Reading a nanobody interface on HPr

The surface this nanobody covers on HPr, a phosphocarrier protein from Bacillales, is formed by two helical stretches, the loop residues leading into them and a short piece of strand.

Target sequence: MKEQSVIVQLESGLHARPASEFVSAAQRFSSKISLQVGDKTVDGKSILGILSLAVAKGTQVVVQADGQDEEEAVRALTSILASAQ

Starting nanobody: QVQLVESGGGLVQPGGSLRLSCAASGFTFSSNIMGWFRQDPGKEREFVAALDSSGRYAAYADSVKGRFTISRDNAKNTLYLQMNNPKPEDTAVYYCARLRFDPDSPEGLYPDYWGQGTQVTVSS

Modelled complex:
């Protein structure tokens, strides 16, 4: 398992389109993907889960991946969250 | 043609239980997020619960957390709402809805099809 903390730089956080893009990216990896904010952890491949976190710009999140492609997954997904879009 | 048919409503006493069902047809049920909403007369429909296509992730309105459980049987194309310990405030028409995610809309996730509703009355 790999994990990495990141501060969300997306202007709209993980709302609507950024949430869709994150979920789509996560679904391409074979690893189990999780996103944690405080006490809450959700499946990173679930649009319902991601939207329920209500992540805003500036929120610290932990991206977790467990599987054969876990290192690539953590790197790719944290890069999405850290992008200034 | 999408159809959602609710059943199982009726009169229930506070502290009792009731299970609502929603039979779905006309679309691939197992690929869709589903939800329950409820409405008092003269008010907008309010969110009660939603469930992922897989049945693994549920979201609940705060007012029903710990008392209601949403579930689904994808082999039977059926969505359920188990209502435990209902309160008079839970009296409403309950609607099954299919939820659509649109990344270009401000809300993102919204109901695009509704059932006809089933009345639940919690006696005082």
């Amino acid at each position: 398992m790999k994990e990495q903390s990141v501060i969300v730089q997306l202007e709209s956080g993980l709302h609507a389109r950024p949430a869709s893009e994150f979920v789509s990216a996560a679904q391409r990896f074979s690893s189990k993907i999780s996103l944690q904010v405080g006490d809450k952890t959700v499946d990173g491949k679930s649009i319902l889960g991601i939207l329920s976190l209500a992540v805003a710009k500036g929120t610290q999140v932990v991206v977790q991946a467990d599987g054969q492609d876990e290192e690539e997954a953590v790197r790719a997904l944290t890069s999405i969250l850290a992008s200034a879009q | 043609q999408v159809q959602l048919v609710e059943s199982g409503g009726g009169l229930v006493q506070p502290g009792g239980s009731l299970r609502l069902s929603c039979a779905a047809s006309g679309f691939t049920f197992s690929s869709n997020i589903m939800g329950w909403f409820r409405q008092d007369p003269g008010k907008e429909r309010e969110f009660v619960a939603a469930l992922d296509s897989s049945g693994r992730y549920a979201a609940y309105a705060d007012s029903v957390k710990g008392r209601f459980t949403i579930s689904r049987d994808n082999a039977k194309n059926t969505l359920y709402l188990q209502m435990n310990n209902p309160k008079p405030e839970d009296t409403a028409v309950y609607y099954c809805a299919r939820l659509r995610f649109d990344p270009d809309s401000p809300e993102g996730l919204y109901p695009d099809y509704w059932g006809q509703g089933t009345q639940v009355t919690v006696s005082s």

Numbering runs sequentially along each chain and follows no antibody scheme. All structures and binding outcomes here are computed predictions, and none comes from an assay.

Each step modifies the best design so far and is compared with it. Swaps are always in the binder, and the residues they contact are the target's. The binder reaches the target's Val42, Asp43, Ser46 and Leu48 through its CDR2 loop, and Ala16, Arg17, Ser20, Ile47 and Leu51 through CDR3.

What happens with P103W, where a CDR3 proline rests against the target's Arg17 and Ser20 and forms a backbone hydrogen bond with Arg17? Predicted affinity falls, and the variant has no reliable placement on the target. Proline restrains a backbone, so trading it for bulky tryptophan may disturb this version of the loop.

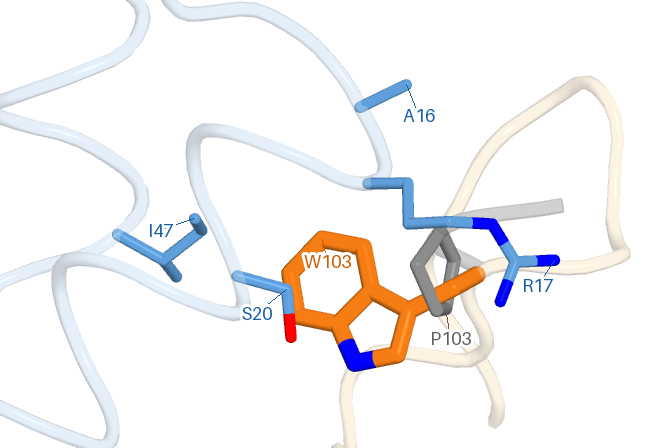
P103W near target Ala16, Arg17, Ser20 and Ile47, with the old side chain gray, the new one orange and the target's residues blue. Each close-up shows one of several predicted models, with close polar atoms joined by dashes; some don't hold up in repeat predictions, and the text doesn't count them.

How does L109M fare, given that this CDR3 leucine only grazes the target's Leu48 and Leu51? The score is essentially unchanged, and the starting design stays. Methionine makes no lasting contact, so the swap seems to exchange one peripheral hydrophobic residue for another.

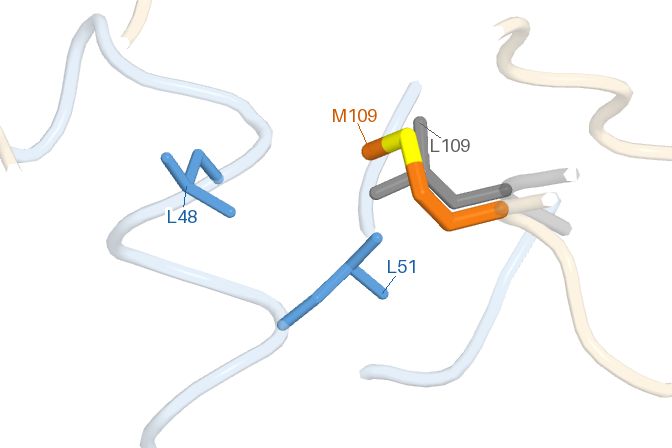
L109M beside target Leu48 and Leu51.

In CDR2, Tyr57 lies against the target's Val42 and Asp43 and hydrogen-bonds to the Asp43 backbone. What does Y57K do? The variant is predicted to bind more weakly, and its position is uncertain. Lysine might seem a natural partner for aspartate, but a flexible charged chain probably cannot replace the packing of a flat ring.

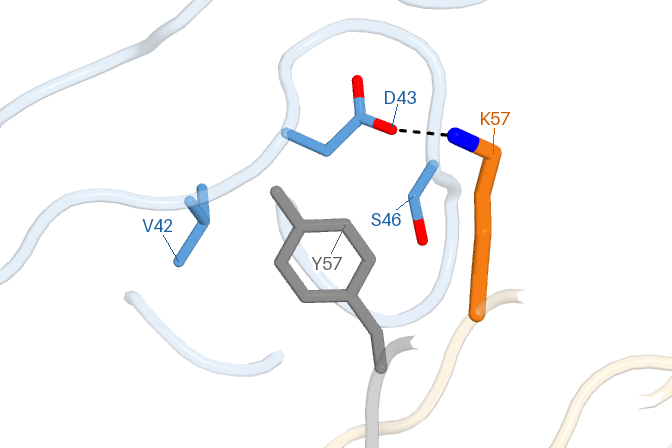
Y57K with target Val42, Asp43 and Ser46.

What about F101D, at a CDR3 phenylalanine that sits among the target's Ala16, Ser20, Ile47 and Leu51? It is inferior by the score, with no dependable model of the complex. That patch is mostly nonpolar, and an aspartate there would likely shed its water without finding a compensating charge.

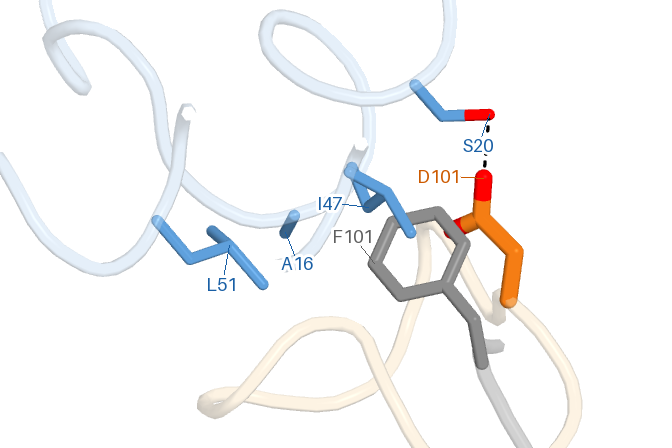
F101D among target Ala16, Ser20, Ile47 and Leu51.

How does Y57H change things for the ring on the target's Val42 and Asp43? Predicted affinity rises, and this becomes the best design so far. Histidine keeps the hydrogen bond to the Asp43 backbone and packs against Val42, Leu48 and Gly49. Elsewhere, binder Asp52 now packs on Ser46, and binder Pro103 on Ala16. A smaller ring that can still hydrogen-bond may let this design settle more closely.

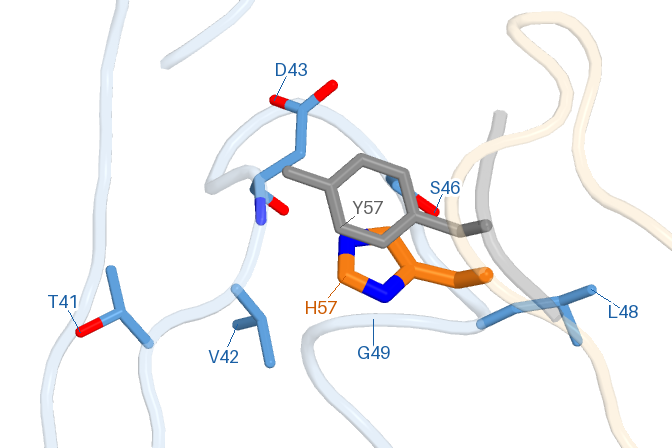
Y57H with target Val42, Asp43, Leu48 and Gly49.

The next step is L51F + D52Y + F101Q. In CDR2, binder Leu51 brushes the target's Leu48, while Asp52 touches Leu48 and hydrogen-bonds to Ser46; Phe101 covers the nonpolar patch. What is the net effect? Predicted affinity falls steeply, and no trustworthy arrangement emerges. Added bulk, loss of the aspartate and a polar group on the patch could each contribute.

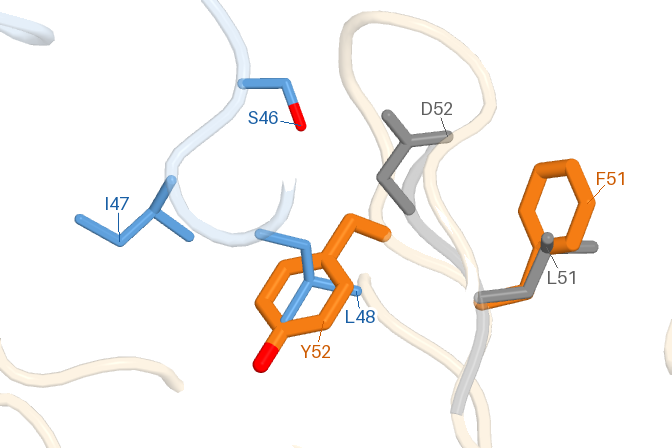
D52Y and L51F, laid onto the earlier pose, near target Ser46, Ile47 and Leu48.

Binder Arg56 in CDR2 forms a salt bridge with the target's Asp43, though it also lies near the like-charged Lys32. In CDR3, Asp104 pairs with Arg17, and Leu109 skims Leu48. What follows from R56G + D104P + L109R? The variant is predicted to bind far more weakly and cannot be placed with confidence. Removing both salt bridges is a plausible cause, but glycine and proline may also reshape the loops.

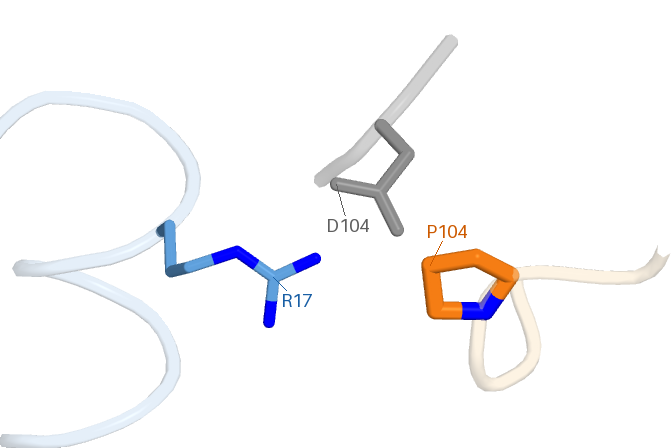
D104P, laid onto the earlier pose, beside target Arg17.

What of S54F + R56F + P103K, where binder Ser54 grazes the target's Asp43, Arg56 pairs with it, and Pro103 touches Ala16, Arg17 and Ser20? The result is far inferior by the score, and its binding geometry is unresolved. Phenylalanines cannot pair with an aspartate, and lysine may be repelled by Arg17, though no single swap can be blamed.

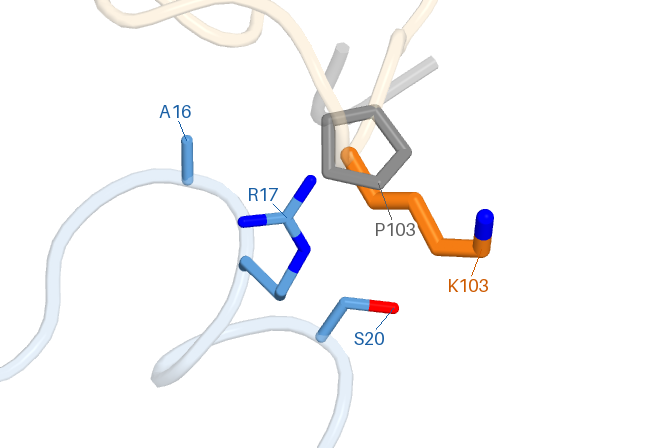
P103K near target Ala16, Arg17 and Ser20.

Where does F101L lead, with the phenylalanine still on the target's Ala16, Ser20, Ile47 and Leu51? The variant is predicted to bind more tightly and is carried forward. Leucine packs against Val23 and Ile47, and the interface shifts: binder Ala50 gains contact with Leu48 and Leu109 with Ile47. Meanwhile binder Arg56 loses its salt bridge, Asp52 leaves Leu48 and Pro103 leaves Ala16. The patch seems to want a nonpolar side chain, with leucine fitting better than a ring.

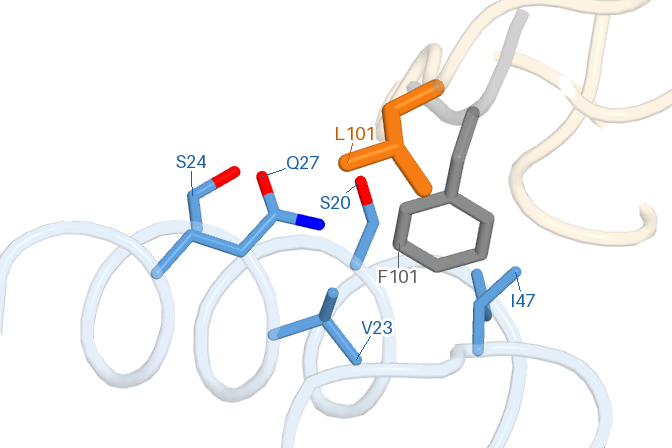
F101L, with the old binder laid onto the new pose, near target Ser20, Val23 and Ile47.

Binder Gly108 in CDR3 makes only glancing contact with the target's Ala16, Ser20 and Ile47. What comes of G108N? Predicted affinity falls. Yet asparagine hydrogen-bonds to the Ala16 backbone and packs on Ala16 and Leu51, while binder Leu101 reaches Ser20. These contacts do not explain the loss; giving up glycine may strain the loop as it stands.

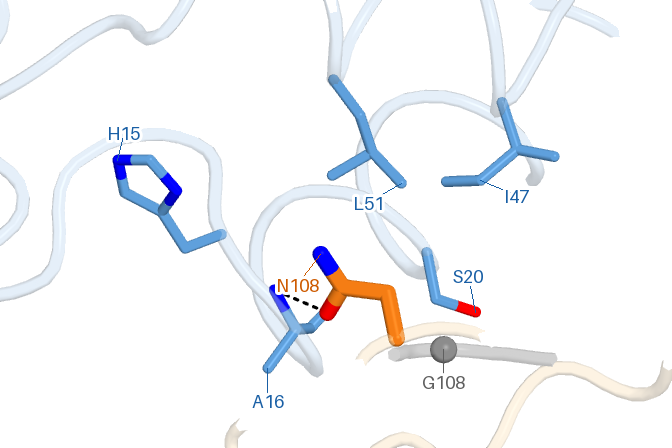
G108N with target Ala16, Ser20, Ile47 and Leu51.

What does L109V do, now that the leucine packs on the target's Ile47? Predicted affinity holds about level, so leucine stays. Valine scarcely reaches Ile47. Binder Arg56 picks up Val42, and Pro103 trades its Ser20 contact for a backbone hydrogen bond with Arg17. The exact hydrophobic residue at 109 appears to matter little.

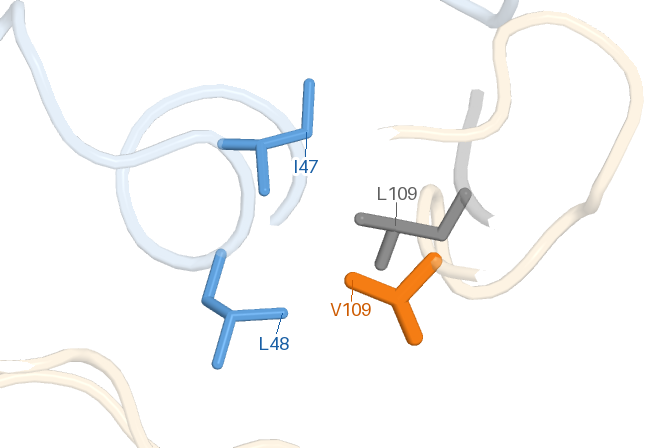
L109V beside target Ile47 and Leu48.

How does the design respond to P103F, with the proline resting on the target's Arg17 and Ser20? It is predicted to bind much more weakly, with no convincing docked structure. As with tryptophan, the surrounding loop may be unable to accommodate an aromatic residue in place of proline.

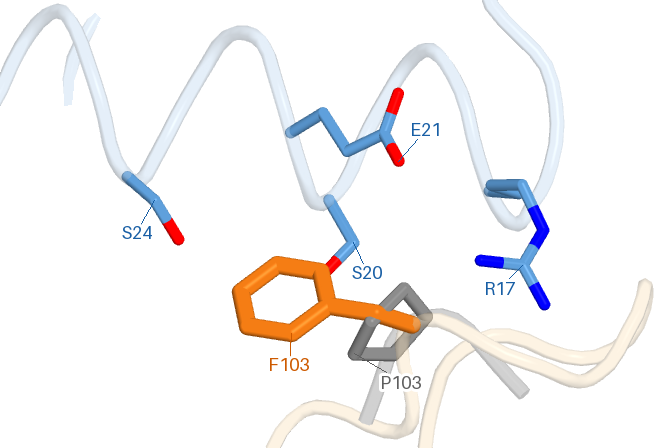
P103F, laid onto the earlier pose, near target Arg17, Ser20, Glu21 and Ser24.

What about P103L + P106A + G108A, all in CDR3? Pro103 lies on the target's Arg17 and Ser20, Pro106 has no persistent contact, and Gly108 brushes Ala16, Ser20 and Ile47. Predicted affinity falls sharply, and the placement is again unreliable. Replacing two prolines and a glycine together probably changes the shapes the loop prefers.

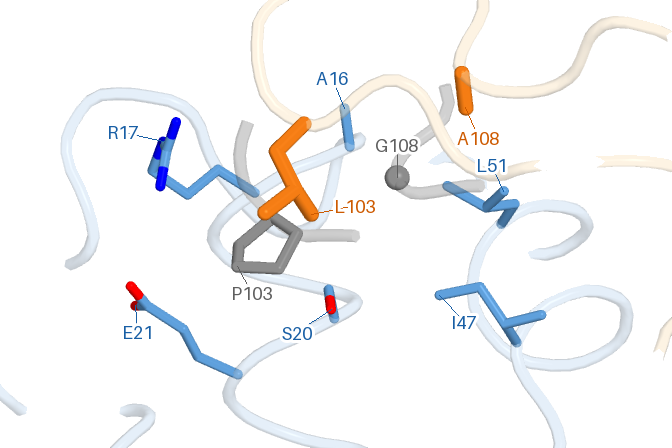
P103L and G108A near target Ala16, Arg17, Ser20, Ile47 and Leu51.

And P103F + G108N + Y110A, which alters the same Pro103 and Gly108 contacts along with a CDR3 tyrosine that has no stable hold on the target? This variant is superior by the score, and all three swaps are kept. Phe103 lies along the target's Ser20, Glu21 and Ser24, with a backbone hydrogen bond to Arg17. Asn108 hydrogen-bonds to Ser20 and the Ala16 backbone and packs on Ala16, Ile47 and Leu51. Binder Leu101 and Asp102 also engage Ser20, while Ala110 makes no steady contact.

P103F and G108N each lower predicted affinity alone, so the gain belongs to the combination. Removing the tyrosine may let the loop rearrange, or the other two swaps may need each other; Y110A is never tried by itself.

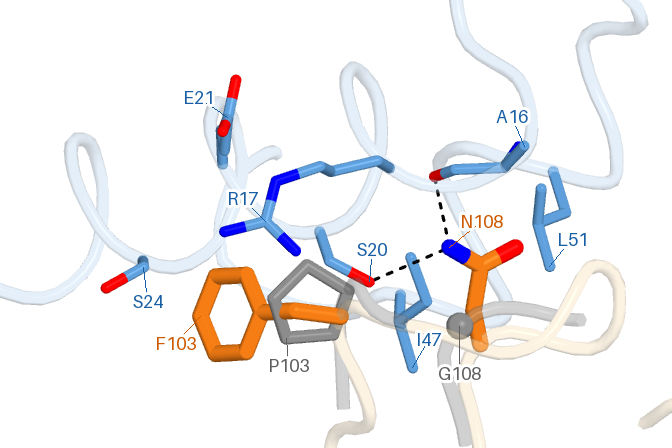
G108N and P103F with target Ala16, Arg17, Ser20, Glu21, Ser24, Ile47 and Leu51.

What is the effect of S105T, at a CDR3 serine that just reaches the target's Ala16? The score hardly moves, and serine is retained. Threonine touches Ala16 just as lightly, so its extra methyl group apparently finds little to do.

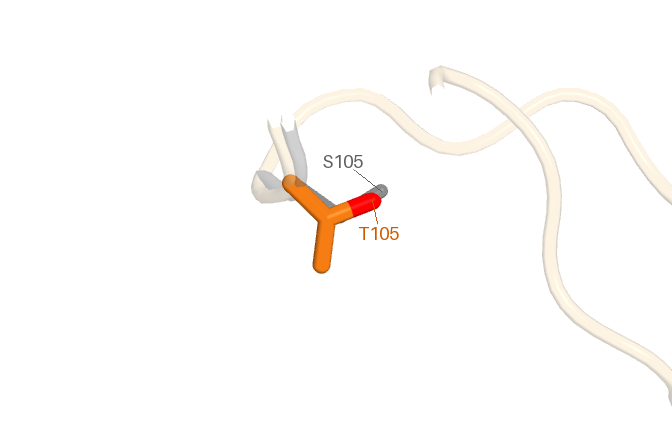
S105T, with no target residue close enough to be drawn.

Binder Arg56 now touches the target's Val42 and hydrogen-bonds to the Thr41 backbone, His57 sits on Val42, Leu48 and Gly49, and Phe103 lies along Ser20, Glu21 and Ser24. How does R56K + H57Y + F103P compare? It is predicted to bind more weakly. Tyrosine adds packing on Asp43 and Ser46, but lysine makes no lasting contact and proline packs only on Arg17. Binder Asp102 loses its hydrogen bond to Ser20, and Ala50 and Asp52 lose packing. The losses at 56 and 103 are plausible causes.

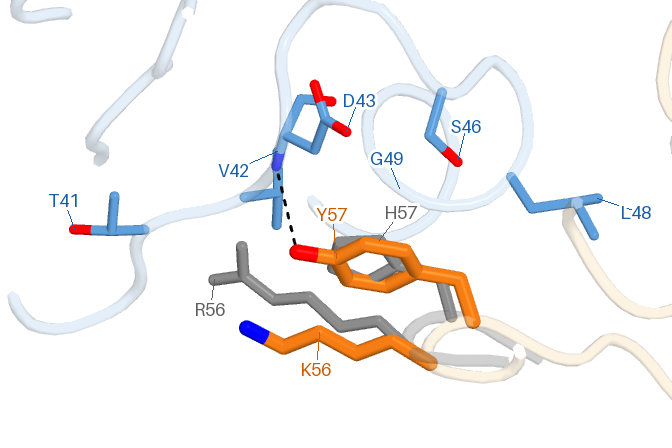
H57Y and R56K with target Thr41, Val42, Asp43, Ser46, Leu48 and Gly49.

What happens with I33M + L51I + F103L? Binder Ile33 in CDR1 skims the target's Ile47 and Leu48, Leu51 skims Leu48, and Phe103 covers Ser20, Glu21 and Ser24. The variant is inferior by the score. Met33 packs on Ile47 as binder Leu109 loses that contact, and Ile51 stays marginal. Leu103 gives up Ser24 and the backbone bond to Arg17, which may account for the decline, although the swaps are not separated.

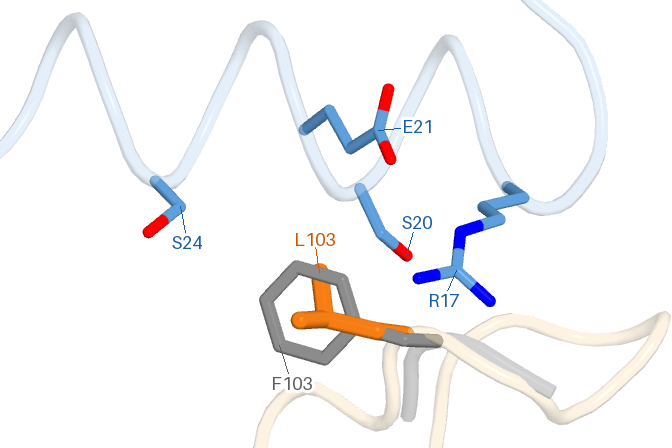
F103L near target Arg17, Ser20, Glu21 and Ser24.

What does R100L do at a CDR3 arginine with no consistent target contact? Predicted affinity is about the same, so arginine remains. Leucine does not engage the target either, which probably explains why the charge is dispensable.

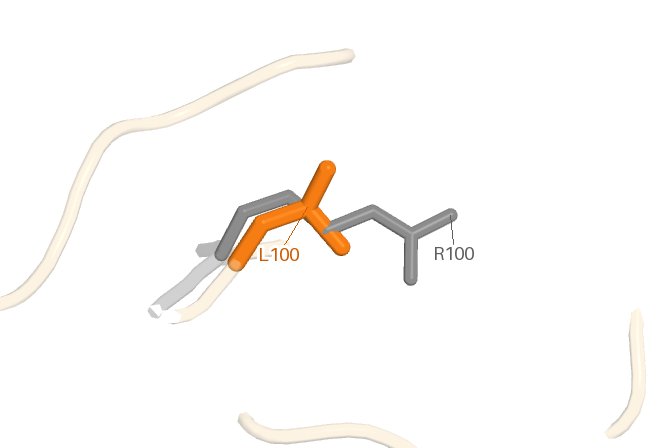
R100L, with no target residue near enough to be drawn.

How does H57Y fare alone, replacing the histidine that packs on the target's Val42, Leu48 and Gly49 and bonds to the Asp43 backbone? The two designs are about even by the score, and histidine stays. Tyrosine keeps those contacts and adds packing on Asp43 and Ser46, but binder Ala50 and Asp52 lose packing and Arg56 loses its bond to Thr41. Histidine's earlier advantage thus seems to depend on context, and the decline with R56K + H57Y + F103P more likely involves the other two swaps.

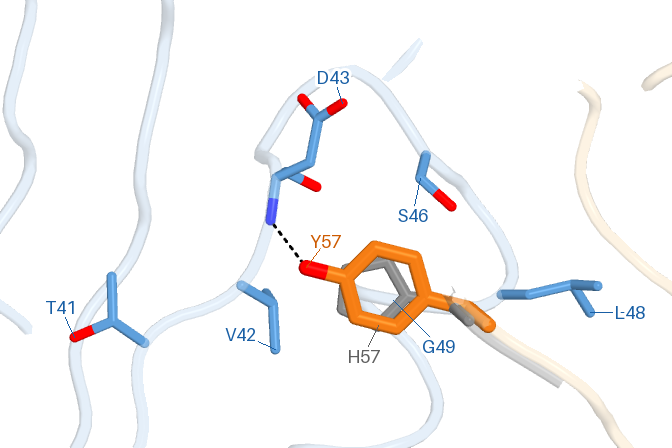
H57Y with target Val42, Asp43, Ser46, Leu48 and Gly49.

The best design overall carries Y57H + F101L + P103F + G108N + Y110A. It is predicted to bind far more tightly than the starting nanobody, and its interface is modelled with confidence.

Final design: QVQLVESGGGLVQPGGSLRLSCAASGFTFSSNIMGWFRQDPGKEREFVAALDSSGRHAAYADSVKGRFTISRDNAKNTLYLQMNNPKPEDTAVYYCARLRLDFDSPENLAPDYWGQGTQVTVSS

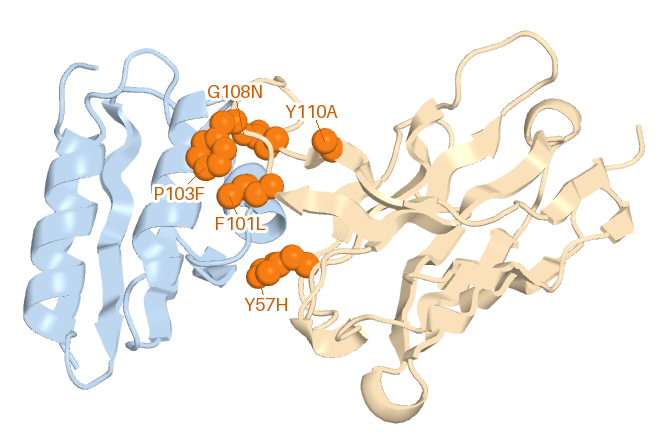
The final complex, with the target pale blue, the binder pale orange and the side chains that differ from the start as orange spheres.

For this surface of HPr, the predictions favor a nonpolar residue at binder position 101, preferably leucine, against the target's Ile47. At 57 they favor a ring, histidine or tyrosine, that packs on Val42 and hydrogen-bonds to the Asp43 backbone. Binder Phe103 along the Ser20 to Ser24 helix and Asn108 bonding to Ala16 and Ser20 are favored as a set with Ala110.

The favored design also keeps binder Asp52 at the target's Ser46, Arg56 at Thr41 and Asp104 at Arg17, although none is tested alone. Positions 100 and 105 tolerate the swaps tried, and 109 accepts other hydrophobic residues. The predictions argue against aspartate at 101, lysine at 57, and introducing an aromatic residue at 103 or asparagine at 108 without the accompanying changes to the loop.